# A helical minibinder against a glyoxalase-like domain-containing protein

The binder covers a surface of the glyoxalase-like domain-containing protein that is built mostly from loops, with short pieces of helix and strand between them. Tryptophans and prolines offer nonpolar faces there, close to acidic side chains. All structures and outcomes here come from computational prediction, and none has been tested at the bench.

Target sequence: MKIQFVAGFGPITRDEAAAEGFWAQSLGIPFDEPVPGYFTNDDLDGVKAFARWPLTQAAEATFGTTDWPSDLPVPQAWLELDVATADDVAAAVGELRAAGARVLTEAHEEPWGQTTARVQSPEGLLVGVTYTPWMHREAGGEVTPVE

Starting binder, 94 residues: HKSLRELLKEILEEFVDKLEKSFKVYYKELKKRGKNVELTTLMELHELKFGLKWITKNFIEANPNATDKEKKELKEVLKESMKELDKRVDKTKQ

A model of the two together, with the target as the first chain:
């Protein structure tokens, strides 16, 4: 597989008050809250998306339940690593599984058009292997309407 | 010749049309699941808007000679597109 870029990064949170104190208050990062408990900054340089993600929502996205499985490490952070095409997501998961990686979510298309699979790294991080169409140069920066 | 504003508007309108169609199918399936429909819908709407924001960012970066006035116009097109998406999502939920 070929990782193209880091599409997103952020902490996974279990204590919203502590996270607010550290990330927003002490570090001074401004956040929007588009979903209750989910805090984002789309303008932070160095990463394409930055978000504080509640563990319950990460579990829902990964397993379809709000409880993180008790037999798996609780992730402290998430990141998404984009591949070149949607089909490459499933291929990448196949390679990772063959190498003994812990696959948490099979490749699937989200309703917003991202193709997503999830694995857990040896460090316990929640790692998305993704194809995020609008983050690739071909999706927005090079499209010219014919007229 | 079309302005940068007109070009971006056409791009975002096409994207919003595609997103609405996808959302209609997904929302129907999501309602069958039951729990967490509202939170899942909010996350979905956020991701759709994030897509519009990213397309606009890429468009501005691809046009480095755009004036400050033109960049402000492009950001207004984005805001209009996000409002249009909100309207279509709200109508679908009815």
């Amino acid at each position: 597989m070929k990782i193209q870029f880091v599409a997103g990064f952020g902490p996974i949170t279990r204590d919203e008050a502590a996270a607010e104190g550290f990330w927003a208050q002490s570090l001074g990062i401004p956040f929007d809250e588009p979903v209750p408990g989910y805090f984002t900054n789309d303008d932070l340089d160095g990463v394409k998306a930055f978000a504080r993600w509640p563990l319950t929502q990460a579990a829902e996205a990964t397993f379809g339940t709000t409880d993180w499985p008790s037999d798996l490490p609780v992730p402290q952070a998430w990141l998404e690593l984009d591949v070149a095409t949607a089909d490459d997501v499933a291929a990448a998961v196949g390679e990772l599984r063959a190498a003994g990686a812990r696959v948490l979510t099979e490749a699937h298309e989200e309703p917003w058009g991202q193709t997503t699979a999830r694995v857990q790294s040896p460090e316990g991080l929640l790692v998305g292997v993704t194809y995020t169409p609008w983050m690739h140069r071909e999706a927005g920066g090079e499209v010219t309407p014919v007229e | 010749h079309k302005s940068l504003r007109e070009l971006l508007k056409e791009i975002l309108e096409e994207f919003v049309d595609k997103l609405e169609k996808s959302f209609k199918v997904y929302y129907k399936e999501l309602k069958k699941r039951g729990k967490n429909v509202e939170l899942t819908t909010l996350m979905e709407l956020h991701e759709l808007k994030f897509g519009l924001k990213w397309i606009t960012k890429n468009f501005i970066e691809a046009n480095p000679n755009a004036t400050d006035k033109e960049k402000k116009e492009l950001k207004e097109v984005l805001k209009e597109s996000m409002k249009e998406l909100d309207k279509r999502v709200d109508k679908t939920k009815q």

Helix 2 of the binder supplies most of the starting interface. Its L39, L42 and M43 gather around target V35, while E44, E47 and L48 lie against target W112. Farther along, binder F50 and K53 meet target D42, and binder W54 rests on target K48, W134 and M135. From helix 1, S22 and Y26 reach target P111. Each step is compared with the parent sequence, meaning the best design so far.

## Around target D42 and W134

The first swap is F50->Q, and computed binding goes up. In the middle of helix 2, the phenylalanine lies against target D42, A49 and M135, whereas the glutamine hydrogen-bonds to D42. Binder K57 also gains a salt bridge with target D43, and binder F59 settles on target V143. A neutral amide is probably a better neighbor for a carboxylate than a bulky hydrophobic ring. Q50 enters the parent sequence.

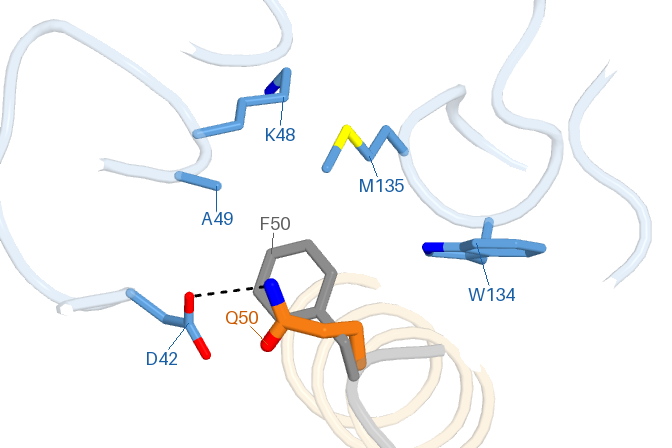
F50->Q, with the old side chain in gray, the new one in orange, and target D42, K48, A49, W134 and M135 in blue. Each close-up shows one of several predicted models, with close polar atoms joined by dashes; the text follows the consensus of the predictions, so the two can differ.

S3->Y + N58->T underperforms in silico. Binder position 3, in a loop, only grazes target V146 with either residue. On helix 2, N58 hydrogen-bonds to the backbone of target W134, but threonine finds no lasting partner, and binder K57 loses its links to target D42 and D43. New contacts with W134 from binder F15, W54 and I55 do not compensate. Position 58 is the likelier cause, although the swaps are not tested separately. Neither is kept.

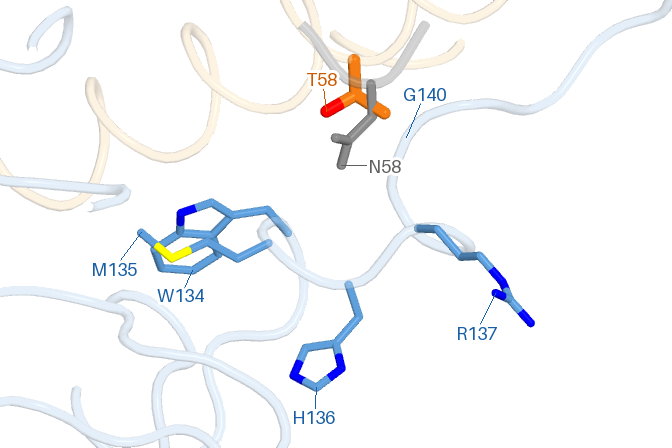
N58->T beside target W134, M135, H136 and R137.

With Y26->Q + K57->E, computed binding goes down. Glutamine at 26 on helix 1 still lies against target P111, as the tyrosine does. The change at 57 is sharper: lysine offers a hydrogen bond to the backbone of target D42 and a salt bridge to D43, while glutamate places a negative charge near D43. Binder F59 also leaves target V143. Repulsion is a plausible explanation, though the loss of the tyrosine ring may contribute. The parent sequence stands.

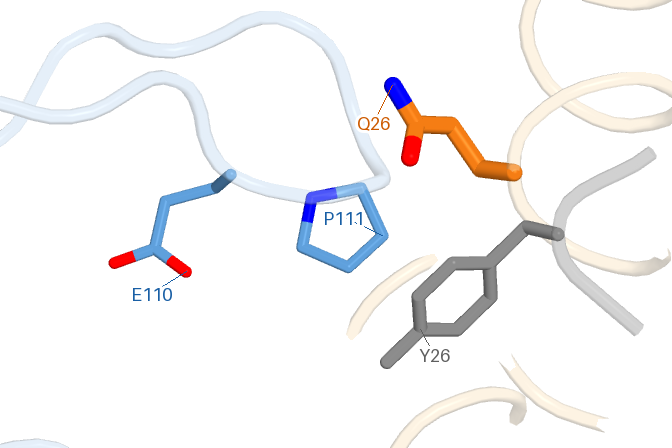
Y26->Q with target E110 and P111.

## The middle of helix 2 and the target tryptophans

E47->K outperforms the parent sequence in silico and is carried forward. Both side chains rest on target W112, so the contacts do not explain the gain. In general, lysine suits an indole ring because it can lay its methylene chain along the surface and bring a positive charge near the electron-rich face. Whether that happens here is conjecture.

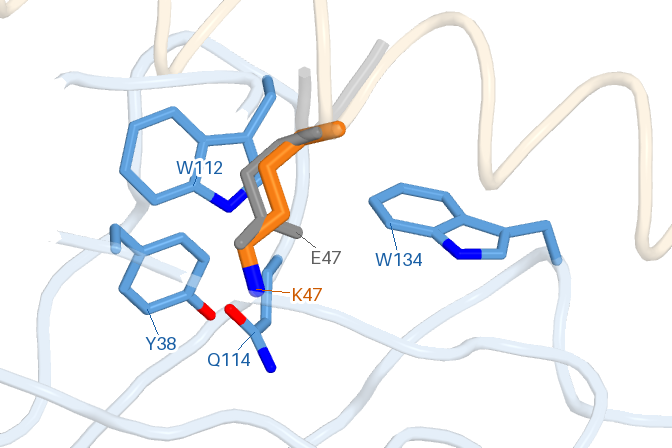
E47->K among target Y38, W112, Q114 and W134.

The next step, G51->F, leaves computed binding about level. Glycine on helix 2 scarcely reaches target W134, and phenylalanine brings a ring into contact with it. There seems to be room for a large side chain here, but filling it brings no clear advantage, and G51 stays.

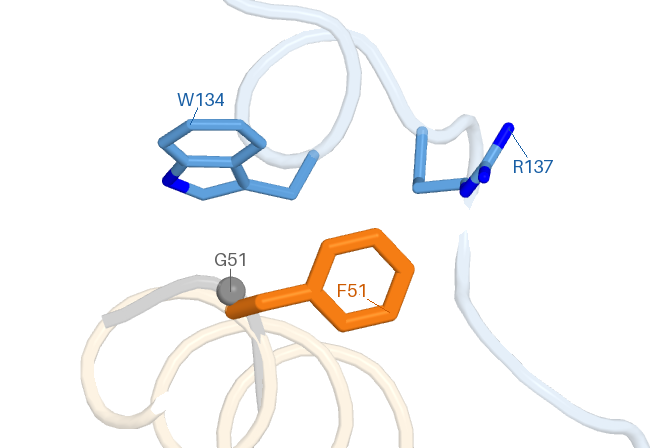
G51->F next to target W134 and R137.

Computed binding drops with Q50->R. In the current parent sequence, the glutamine hydrogen-bonds to target D42 and W134. Arginine instead hydrogen-bonds to target T40 and forms a salt bridge with D42, while binder K53 loses its own bridge to that aspartate. The long cation may simply displace an existing partner while fitting the site less comfortably than the amide. Q50 is retained.

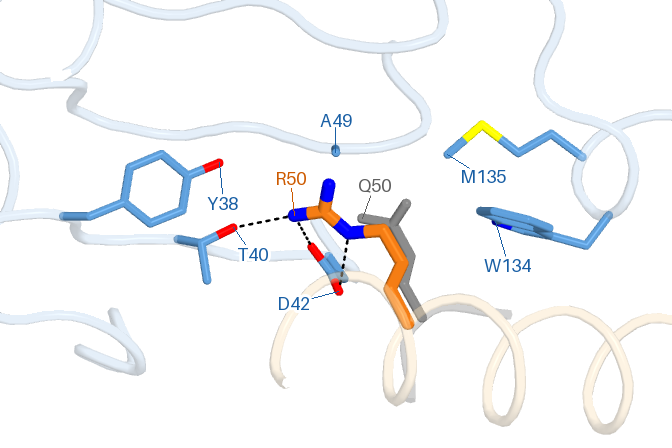
Q50->R with target T40, D42, W134 and M135.

E44->F + L48->S outperforms the parent sequence in silico by a wide margin. Glutamate at 44 touches target W112, and phenylalanine covers both P111 and W112. One helical turn away, serine gives up most of the leucine's contact with W112. Helix 1 also engages more fully, with binder F15 against target W134, L19 against W112 and S22 against P111. The salt bridges from binder K53 and K57 to target D42 and D43 disappear.

One reading is that an aromatic ring suits this proline and tryptophan surface better than a carboxylate, while a smaller residue at 48 lets helix 1 approach. This step cannot divide the credit, and both swaps join the parent sequence.

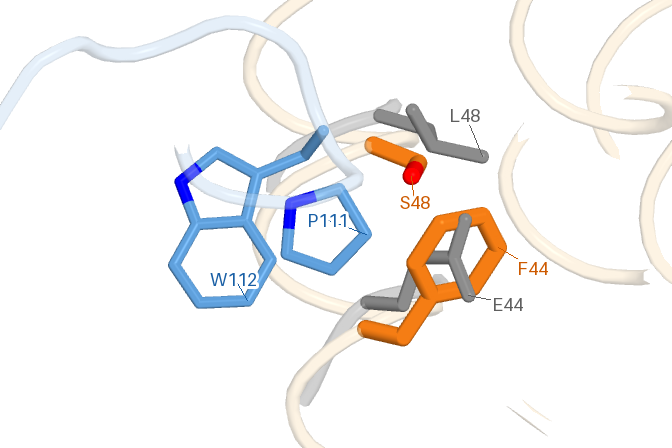
E44->F + L48->S at target P111 and W112.

## The ends of helix 2

L39->M makes no appreciable difference in silico. Near the start of the helix, leucine sits on target V35 and P36. Methionine keeps V35 and exchanges P36 for target Q57. Either hydrophobic side chain appears able to cover the valine, and the parent sequence keeps L39.

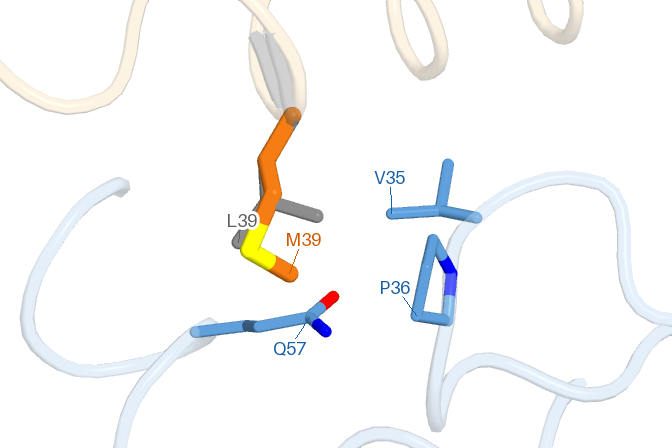
L39->M near target V35, P36 and Q57.

After A62->E, computed binding holds steady. Alanine at the far end of the helix only brushes target R137, and glutamate forms a salt bridge with it. A charge pair at the edge of an interface competes with water and often yields little net benefit, which may be the case here. The swap is set aside.

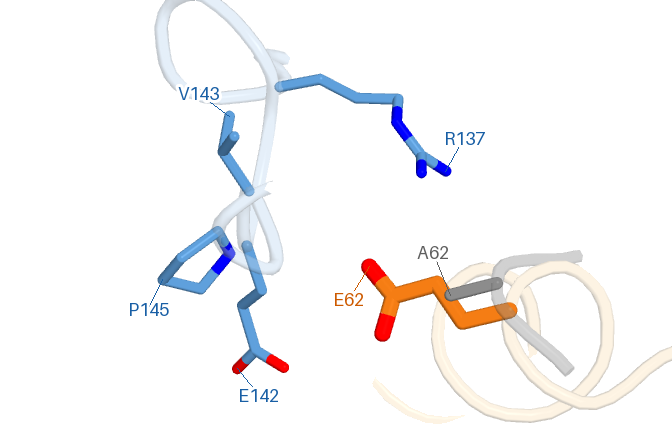
A62->E with target R137, E142, V143 and P145.

## The loops at target W112 and V35

The swap S48->F lowers computed binding. Phenylalanine makes real contact with target W112, which serine hardly reaches, and binder K53 and K57 recover their polar links to target D42 and D43. However, binder S22 no longer nestles against target P111. The ring may act as a wedge that shifts how the helices sit on this loop, so serine remains.

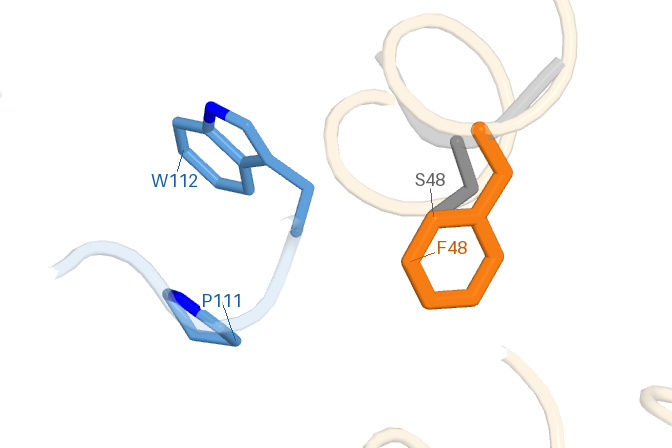
S48->F beside target P111 and W112.

L42->Y performs on a par with the parent sequence in silico. Tyrosine covers target V35 and P36 just as leucine does, and binder M43 picks up a contact with target W112. The larger ring seems to add little to what an aliphatic side chain already provides, and it is not adopted.

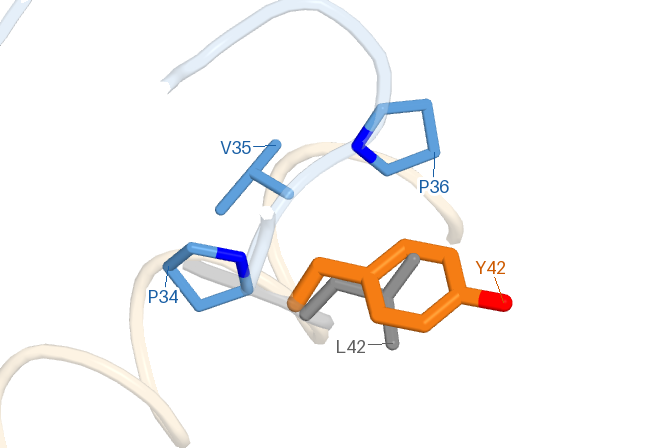
L42->Y against target P34, V35 and P36.

## Across the center of the site

With Q50->N, computed binding is essentially unchanged. Asparagine is one methylene shorter, loses the hydrogen bond to target D42, and only skims D42, W134 and M135. That bond therefore looks dispensable. Glutamine's advantage over phenylalanine and arginine may come mainly from being neutral, polar and modest in size, qualities that asparagine shares. The parent sequence keeps Q50.

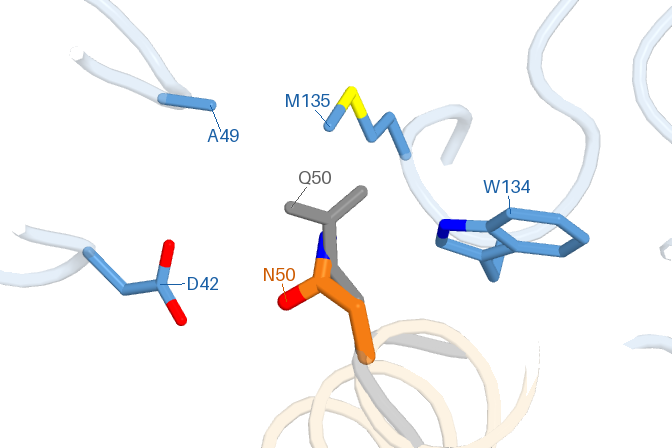
Q50->N among target D42, A49, W134 and M135.

On helix 1, L19->M roughly matches the parent sequence in silico and is not taken up. Both residues lean on target W112. Binder K53 regains its salt bridge with target D42, while binder S22 loses its packing against target P111. Since that same loss accompanies S48->F, it is unlikely to explain the decline in that step by itself.

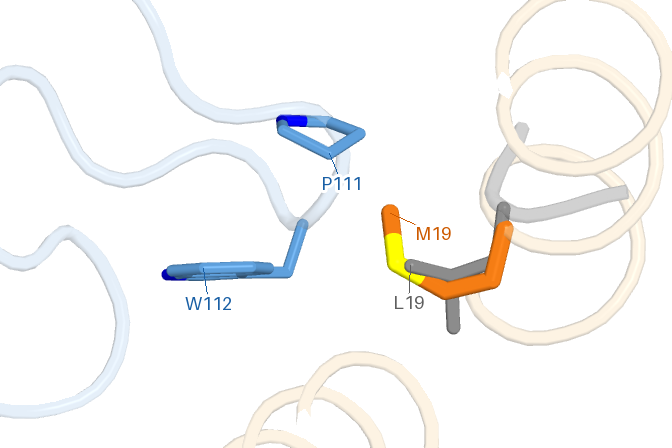
L19->M with target P111 and W112.

W54->Y leaves computed binding about where it is. Tyrosine preserves the tryptophan's contacts with target K48, W134 and M135 and adds a hydrogen bond to the K48 backbone. Binder Q50 also gains one to target W134. Either aromatic residue appears to serve, with the added polar bonds perhaps offsetting the smaller ring. W54 stays.

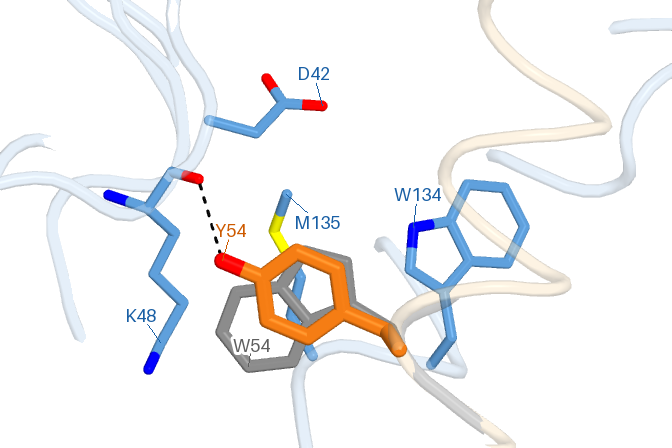
W54->Y beside target D42, K48, W134 and M135.

## The target's C-terminal tail

The step F59->L is neutral in silico. In this parent sequence, F59 makes only glancing contact with target V143, and leucine does the same, while binder I11 comes to rest on that valine. So light a contact probably depends little on the ring. The swap is not carried forward.

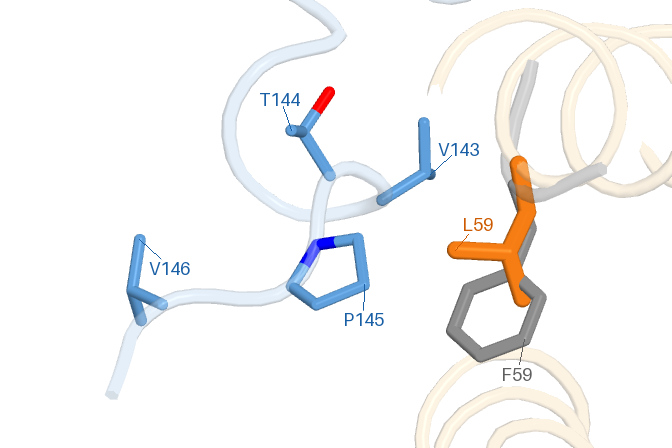
F59->L along target V143, T144, P145 and V146.

## From target W112 to V35

S48->W underperforms the parent sequence in silico. Despite its size, tryptophan makes no more than the serine's marginal contact with target W112. Binder M43, Q50 and K53 gain contacts with target W112, W134 and D42, respectively, and binder S22 again loses its packing on target P111. Together with the phenylalanine result, this suggests that bulk at 48 disturbs the fit even when new contacts form elsewhere. S48 is kept.

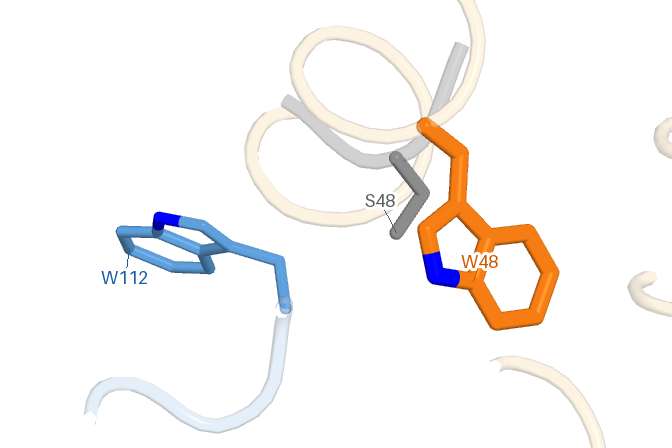
S48->W next to target W112.

Computed binding hardly moves with M43->V. Methionine spans target V35 and Y38, whereas valine touches V35 and W112, and binder L39 slips off target P36. The position seems to accept hydrophobic side chains of quite different shapes, with one aromatic neighbor standing in for another. M43 remains.

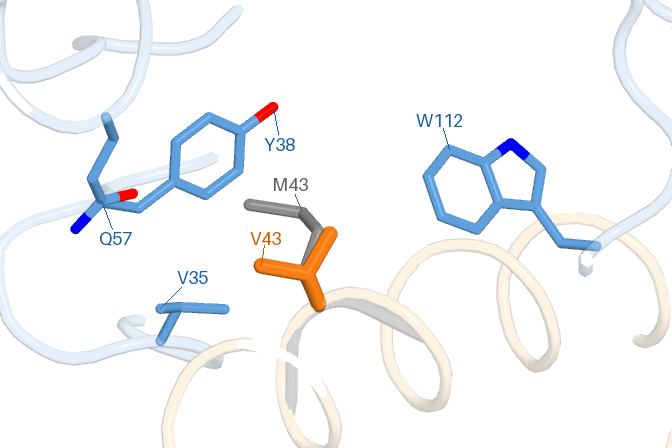
M43->V among target V35, Y38, Q57 and W112.

K2->E + L42->Q comes out about even with the parent sequence in silico. Binder position 2 lies in a loop and has no persistent contact with the target, whatever its charge. Glutamine at 42 holds on to target V35 but lets go of P36. Unless the two effects cancel, position 42 tolerates a polar residue as well as an aromatic one. Neither swap is retained.

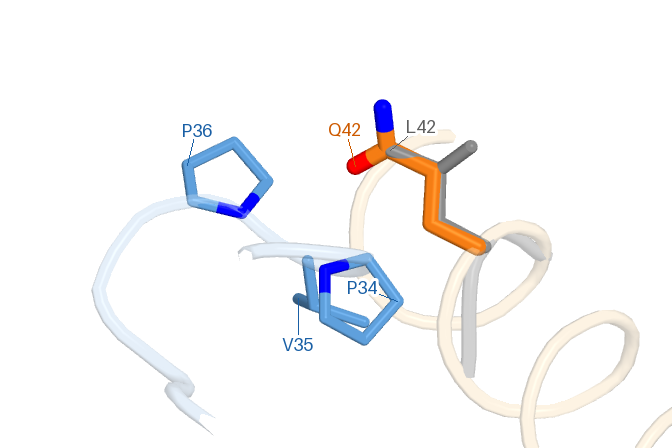
L42->Q with target P34, V35 and P36.

## The interface as a whole

The best design carries E44->F + E47->K + L48->S + F50->Q. It far outperforms the start in silico, and its interface is predicted with confidence.

Final binder: HKSLRELLKEILEEFVDKLEKSFKVYYKELKKRGKNVELTTLMFLHKSKQGLKWITKNFIEANPNATDKEKKELKEVLKESMKELDKRVDKTKQ

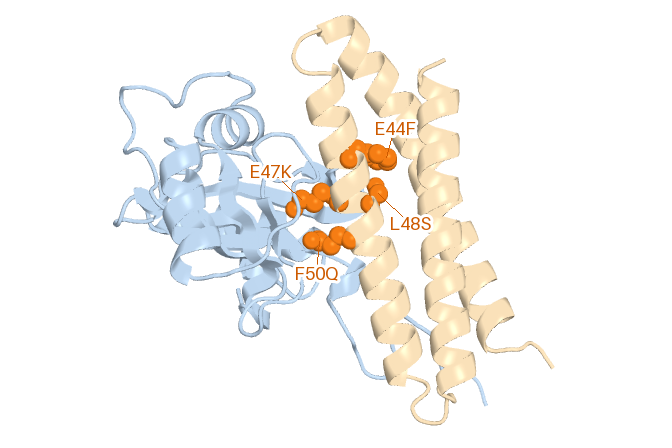
The whole final complex, with the target in pale blue, the binder in pale orange, and side chains that differ from the start as orange spheres.

The predictions favor a binder that fits closely around target P111 and W112. On helix 2, that means phenylalanine at 44 paired with a small residue at 48, and lysine in preference to glutamate at 47. Helix 1 completes the patch, with L19 on target W112, Y26 on P111, and S22 hydrogen-bonded to the P111 backbone.

Beside target D42, the preferred residue at binder position 50 is a neutral amide, either glutamine or asparagine. Target W134 is met by binder F15, by a backbone hydrogen bond from N58, and by an aromatic residue at 54, where tryptophan and tyrosine do about equally well. Binder I55 covers target V143. At the other end, hydrophobic residues at binder positions 39, 42 and 43 surround target V35 with some freedom of shape, and H46 lies on target P34, Y38 and T40.

The predictions argue against large aromatics at binder position 48 and against phenylalanine or arginine at 50. Less firmly, because the evidence comes from paired swaps, they disfavor an acid at 57 and threonine at 58. An added salt bridge or hydrogen bond does not reliably raise computed binding on this surface, where the size and character of the central side chains appear to matter more.